# Minibinder mutations against a GrpB family protein

The target is a GrpB family protein from Bacillota.

Target sequence: MHTKHIEIENYDPKWLFNFNKIKNILVAKLDGFVLDIEHVGSTAVVGLCAKPILDIDVVIKDYSNFDLIKRKLSKLGYTCEGDLGIPDRFAFCYDESKSKLFRHHLYVCPVFF

Starting binder: MTLLEIYKEARLIGEKQYEYYKEKDTPIDYEKIKDKIKELVESNGFDDKDARQAWNVALSVLQ

Predicted complex (target, then binder):
Amino acid sequence: MHTKHIEIENYDPKWLFNFNKIKNILVAKLDGFVLDIEHVGSTAVVGLCAKPILDIDVVIKDYSNFDLIKRKLSKLGYTCEGDLGIPDRFAFCYDESKSKLFRHHLYVCPVFF
Amino acid sequence: MTLLEIYKEARLIGEKQYEYYKEKDTPIDYEKIKDKIKELVESNGFDDKDARQAWNVALSVLQ
């Protein structure tokens, strides 16, 4: 519900810039355990208006290292909220009041589609 | 449709489905919505990568 109170904005190239800053932090923590860190959702589409909240997928091969990935993400301030009813996508939250990062949603999901 | 138009349509589908399930007070059927978006993308001659991106656009408004 809280994301519904944020206004749609025209595409902003700074969304990609800010994604890359977050990606660099995630790669440093997760390298060797994940396949990729992807910018997804409306803010990842050049020319598409969107709420200024990035969507970020941590792409994994399978769930073999999921507990380890959760622990590594917890050291960055992320807490797993479960799949929230969406199969094969686990949502993670963080304390926005203590973060210097651009506002984002973080997910862990397998590579398959 | 162009790819940008497809992403806009995917978001519209997501918005309409969110309101539908919210008003019915029933769990969102994510697989059904995902299939609808995959069909939209494939019927316009685009591939699975584009379908995945369109799905992620819809997901951004379903939550």

All structures here are computed models, and the binding outcomes are predictions drawn from them rather than measurements.

## The target's Val40–Cys49 stretch and C-terminal residues

Step 1 makes Arg11→Gln + Asp48→Phe + Asn56→Ala in the binder. Arg11 contacts target Leu48 and Cys49, Asp48 grazes target Phe113, and Asn56 rests on target Val40. Predicted binding is far tighter, and this becomes the parent, the design that further mutations build on. Gln11 keeps both contacts and adds a hydrogen bond to target Ser42, a plausible contributor, though no mutation is tested alone.

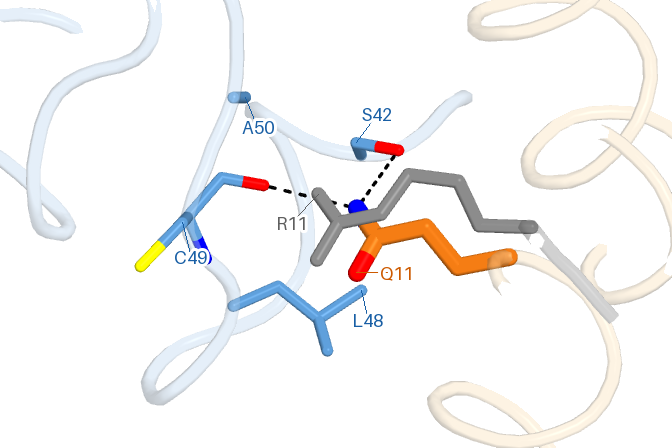
Arg11→Gln beside target Ser42, Leu48 and Cys49, with the old side chain gray, the new one orange and target residues blue. Throughout, dashed lines are the polar contacts of just the one model drawn; some don't hold up in repeat predictions, and the text doesn't count them.

Step 2 is Glu15→Asp + Gln53→Arg + Val61→Leu. Gln53 lies against target Val40, while Glu15 and Val61 brush target Met1. The variant performs far worse than the parent in the prediction. Arg53 bonds to the target's His39 backbone, but binder Val57 leaves target Leu48 and binder Ser60 loses target Ser42, suggesting that helix 3 sits less well.

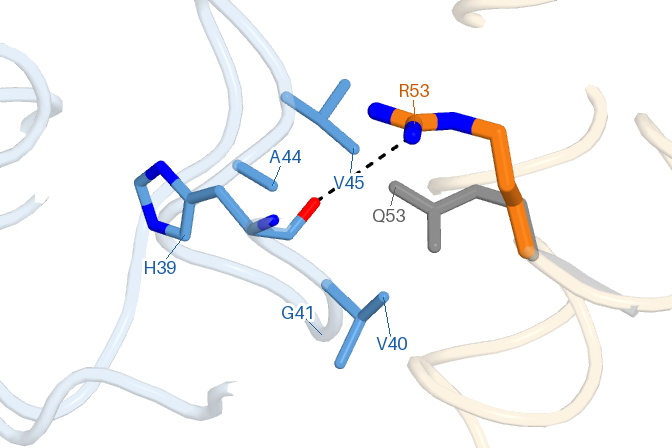
Gln53→Arg near target His39, Val40 and Gly41.

Step 3, Arg52→Lys, replaces a residue that touches target Phe113 and hydrogen-bonds to the target backbone at Pro110, Val111 and Phe112. Predicted affinity is neither gained nor lost, so the parent stays. Lysine retains the Val111 bond and the Phe113 contact, which apparently suffice.

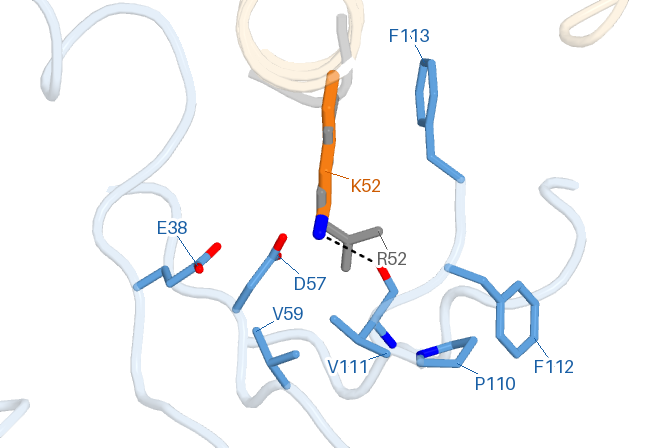
Arg52→Lys beside target Pro110 through Phe113.

Step 4 is Tyr18→Ile + Ala56→Glu, at residues touching target Met1 and Val40 respectively. Affinity is estimated to be close to that of the parent, which is kept. Ile18 makes no lasting contact, and Glu56 stays on Val40 despite the nearby negative charge of target Asp57. Both positions seem to have some latitude.

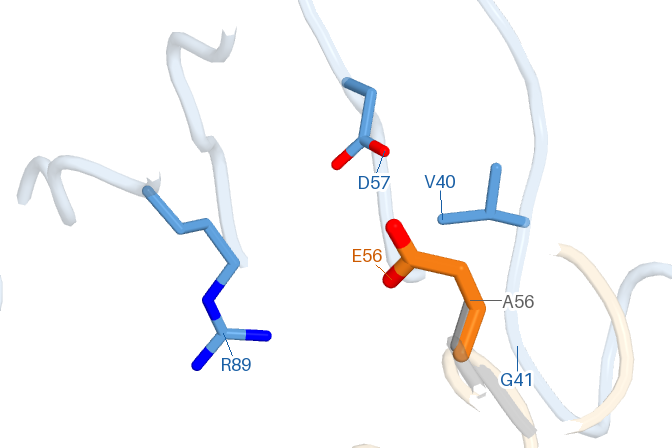
Ala56→Glu near target Val40 and Asp57.

Step 5 is Val57→Glu + Val61→Ala. Val57 nestles against target Gly41 and Leu48, while Val61 skims target Met1 and Ser42. In the model, this looks like a large setback. Glu57 bonds to Ser42, but binder Gln11 loses target Leu48 and Cys49. A charged group probably suits this largely nonpolar spot poorly.

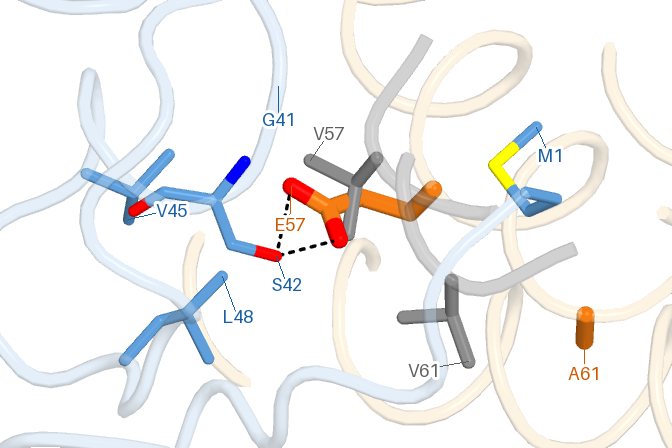
Val57→Glu + Val61→Ala near target Gly41, Ser42 and Leu48.

## Target Ile86, Phe113 and Val45

Step 6 is Tyr18→Leu + Tyr30→Leu + Lys38→Ile. On the target, Tyr18 touches Met1, Tyr30 covers Gly85 and Ile86, and Lys38 meets Phe113. The prediction flags it as probably looser than the parent. Ile38 keeps its contact, but Leu18 disengages and Leu30 reaches only Ile86, so reduced coverage may be the cost.

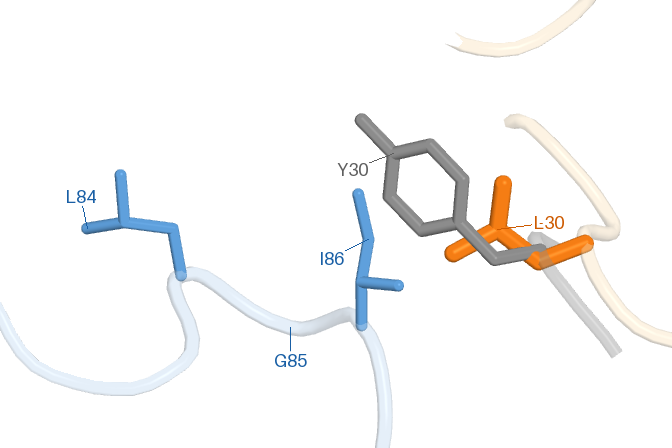
Tyr30→Leu beside target Gly85 and Ile86.

Step 7 is Lys34→Leu + Arg52→Trp + Gln63→Ile. Lys34 and Arg52 flank target Phe113, and Gln63 bonds to target Tyr107. The modelled variant performs far worse than the parent. Trp52 lies on target Arg89 and Phe112 without arginine's hydrogen bonds, and Ile63 merely touches Tyr107. Binder positions 34, 38, 51, 52 and 55 all lose Phe113, likely the main damage.

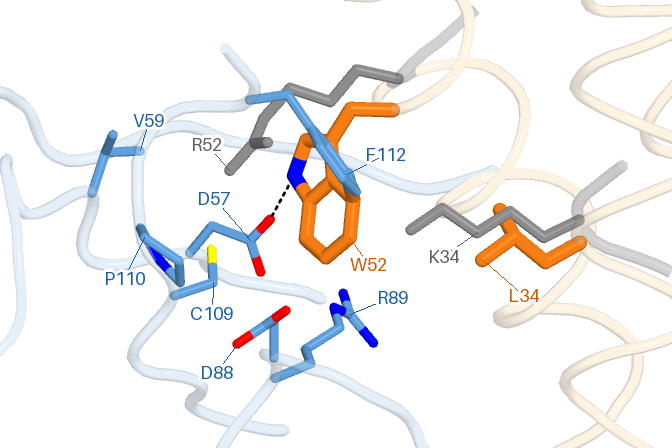
Arg52→Trp + Lys34→Leu near target Arg89 and Phe112.

Step 8 is Asp25→Gly + Trp55→Tyr. Asp25 sits in a loop without lasting target contact, and Trp55 leans on target Phe113. Predicted affinity rises, making this the new parent. Tyr55 keeps Phe113, while binder Leu59 and Ser60 gain target Ile86 and Gly41 respectively. The smaller ring may let helix 3 settle, or glycine may relax the loop.

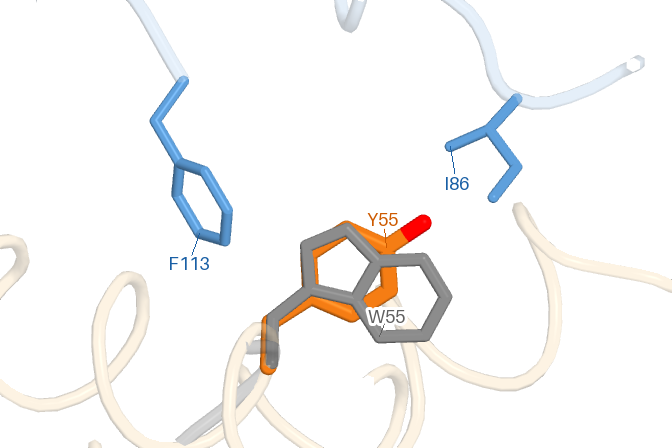
Trp55→Tyr with target Ile86 and Phe113.

Step 9 is Leu4→Tyr + Gln11→Leu + Ala56→Gly. Leu4 skims target Val45 through Leu48, Gln11 bonds to target Ser42 and Cys49, and Ala56 touches target Val40. Estimated affinity is far below the parent's. Tyr4 settles on Val45, but leucine cannot form glutamine's hydrogen bonds and Gly56 loses Val40, losses that probably outweigh the gain.

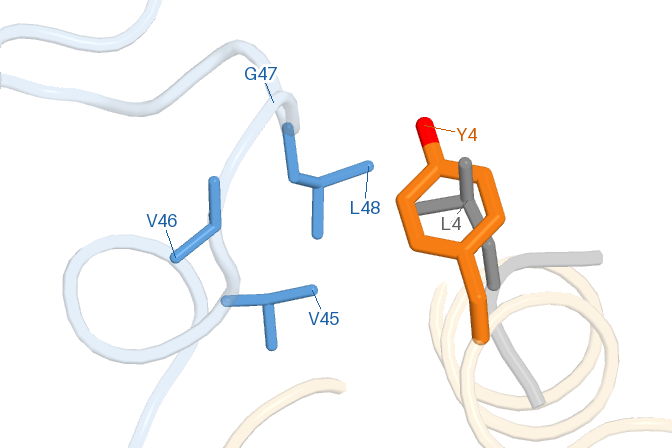
Leu4→Tyr beside target Val45 through Leu48.

## The binder side chains around target Phe113

Step 10 is Lys34→Asn + Phe48→Arg + Ala51→Leu. In this parent Lys34 and Phe48 press on target Phe113, and Ala51 grazes it. The computed result looks like a step backward. Arg48 bonds to the backbone of target Phe112 and Phe113, but Asn34 and Leu51 make no lasting contact. Binder Arg52 loses its bonds to target Pro110 and Val111, so the two arginines may compete for this segment.

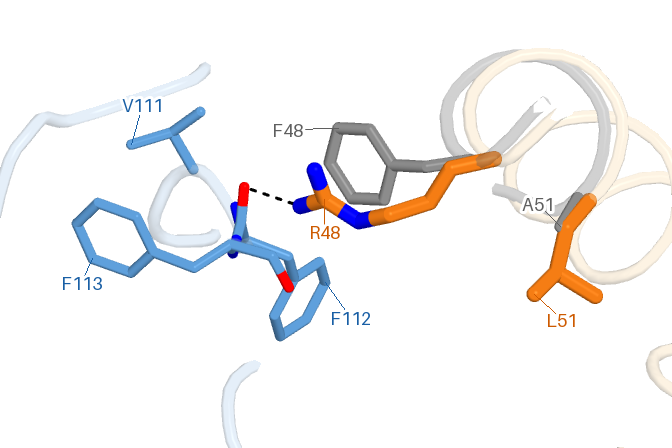
Phe48→Arg + Ala51→Leu near target Val111, Phe112 and Phe113.

Step 11 is Phe48→Leu + Leu62→Gln. Phe48 touches target Phe113, whereas Leu62 has no regular target partner. Binding is predicted to be looser than the parent's. Binder Leu48 still meets Phe113, but binder Arg52 loses the same two bonds. An aromatic ring may position this segment better, though Gln62 could also be responsible.

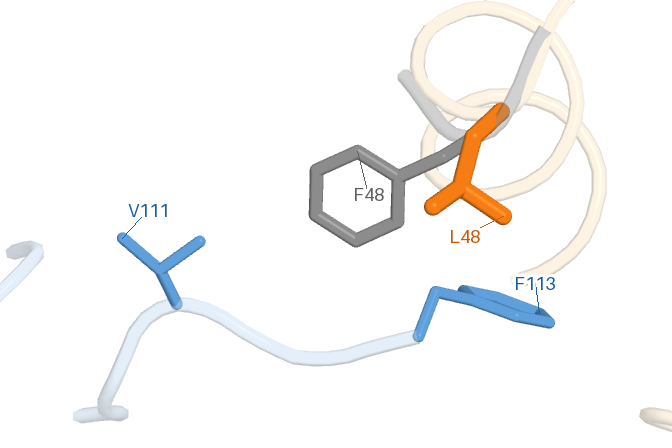
Phe48→Leu beside target Val111 and Phe113.

Step 12 is Glu15→Leu + Lys38→Arg. Of the two, only Lys38 engages the target, at Phe113. The variant is expected to perform worse than the parent. Arg38 keeps that contact and Leu15 makes none, so the contacts leave the decline unexplained.

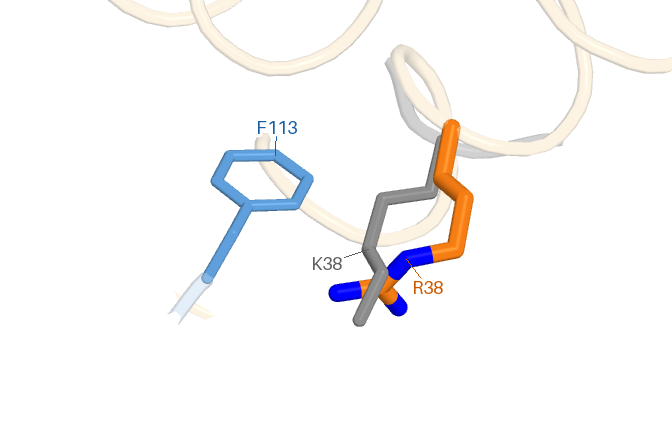
Lys38→Arg beside target Phe113.

## Binder positions outside the contact surface

Step 13, Ile37→Leu, alters a helix 2 residue with no lasting target contact. Computed affinity increases, and the variant becomes the parent. Leu37 also stays off the target, yet binder Leu4 gains target Gly47 and Leu48, and binder Gln53 bonds to the target's Gly41 backbone. The effect is probably indirect, through packing between the binder's helices.

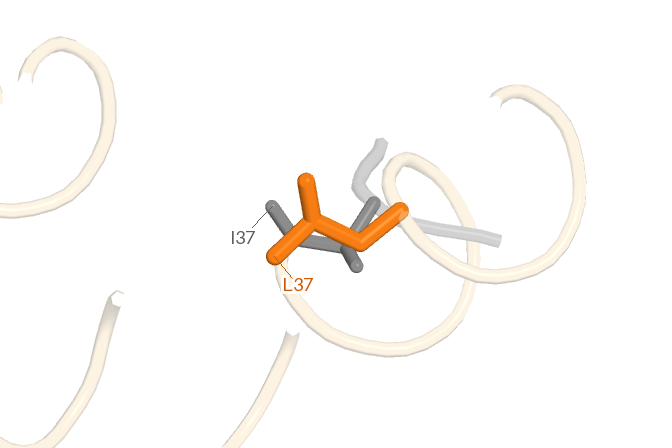
Ile37→Leu, with no target residue close enough to draw.

Step 14, Gln17→Tyr, changes a helix 1 residue that likewise has no target partner. Estimated affinity is close to the parent's, and the mutation is dropped. Tyr17 forms no new contact, which probably explains the tie.

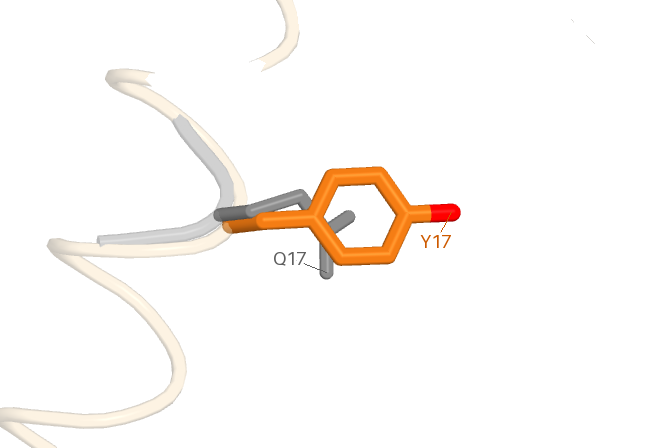
Gln17→Tyr, with no target residue within drawing range.

## Target Gly41, Val45 and the Ile86 loop

Step 15 is Ala56→Thr + Val57→His, where the parent touches target Val40, Gly41 and Leu48. The prediction points to a large step backward. The binder cannot be placed reliably, so its new contacts are unknown. As in step 5, a larger polar residue at position 57 may fit badly.

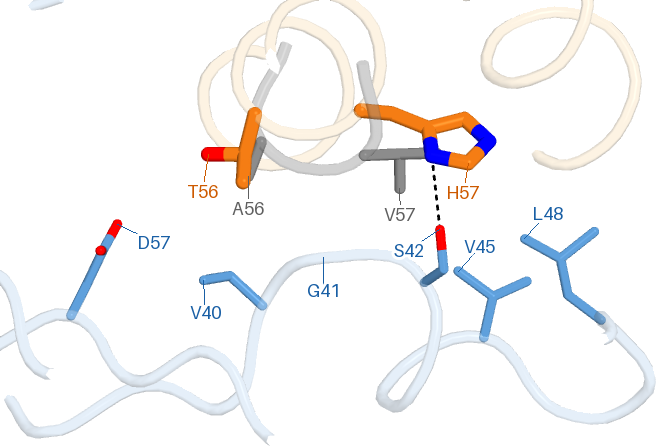
Ala56→Thr + Val57→His with target Val40, Gly41 and Leu48.

Step 16 is Tyr7→Trp + Tyr18→Ala + Ala51→Arg. Tyr7 rests on target Val45, Tyr18 now on target His2 and Lys4, and Ala51 on target Phe113. Modelled binding is far looser than the parent's. Trp7 keeps Val45, Ala18 loses contact, and Arg51 bonds to the target's Phe112 backbone. Binder Leu4 also leaves target Gly47 and Leu48, so weaker helix 1 packing may contribute.

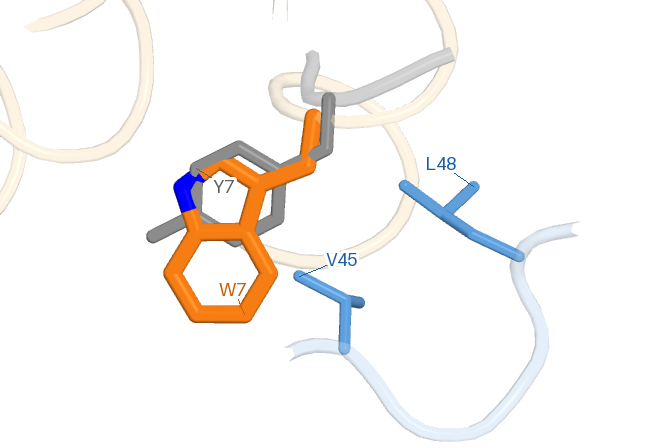
Tyr7→Trp beside target Val45 and Leu48.

Step 17 is Tyr30→Arg + Phe48→Leu + Leu59→Met. On the target, Tyr30 covers Gly85 and Ile86, Phe48 meets Phe113, and Leu59 touches Ile86 and Arg89. The variant is predicted to perform worse than the parent. Binder Leu48 keeps its contact, but Arg30 reaches only Ile86 and Met59 disengages, probably loosening the hold on that loop.

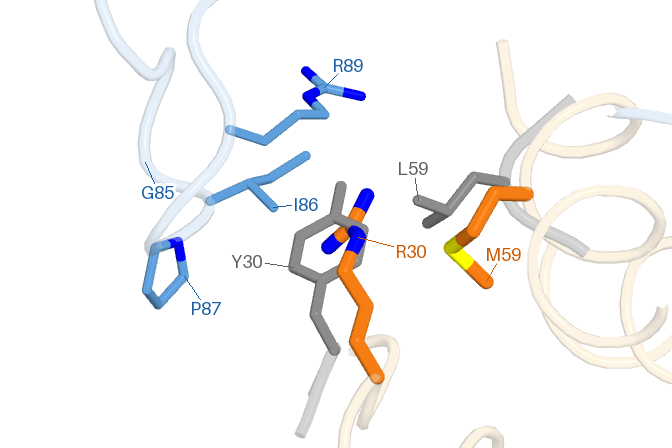
Tyr30→Arg + Leu59→Met near target Gly85, Ile86 and Arg89.

## The interface as a whole

The best design comes from step 13 and carries Arg11→Gln + Asp25→Gly + Ile37→Leu + Asp48→Phe + Trp55→Tyr + Asn56→Ala. It is predicted to bind far better than the starting binder, with a confidently modelled interface.

Its sequence: MTLLEIYKEAQLIGEKQYEYYKEKGTPIDYEKIKDKLKELVESNGFDFKDARQAYAVALSVLQ

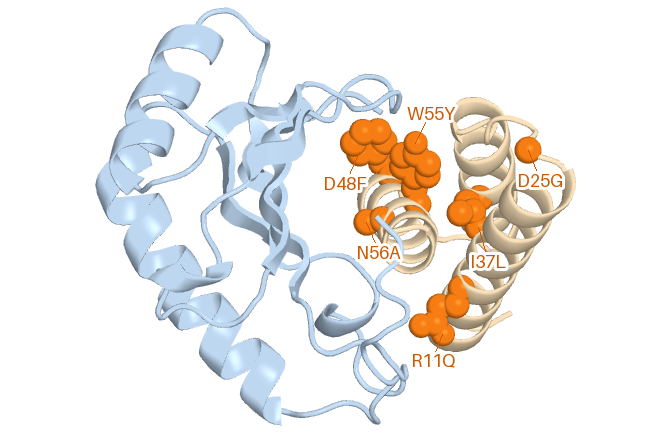
The final complex, with the target pale blue, the binder pale orange and side chains that differ from the start as orange spheres.

The predictions favor a binder that holds three target patches, although most mutations come in groups and individual roles are inferred. Along target Val40–Cys49, they favor hydrogen-bonding side chains at binder Gln11, Gln53 and Ser60, with nonpolar packing from Leu4, Tyr7 and a compact Val57. Binder position 56 appears to accept alanine or glutamate, both of which reach target Val40.

Around target Phe113, they favor an enclosure of binder Lys34, Lys38, a small Ala51 and the aromatic Phe48 and Tyr55, with arginine or lysine at 52 bonding to the target backbone. At the target's Ile86 loop they favor binder Tyr30 and Leu59, and away from the interface, leucine over isoleucine at 37.

They disfavor combinations that put larger polar residues at binder position 57, add bulk at 51, remove hydrogen-bonding groups at 11 or 52, or give up the rings at 30 or 48.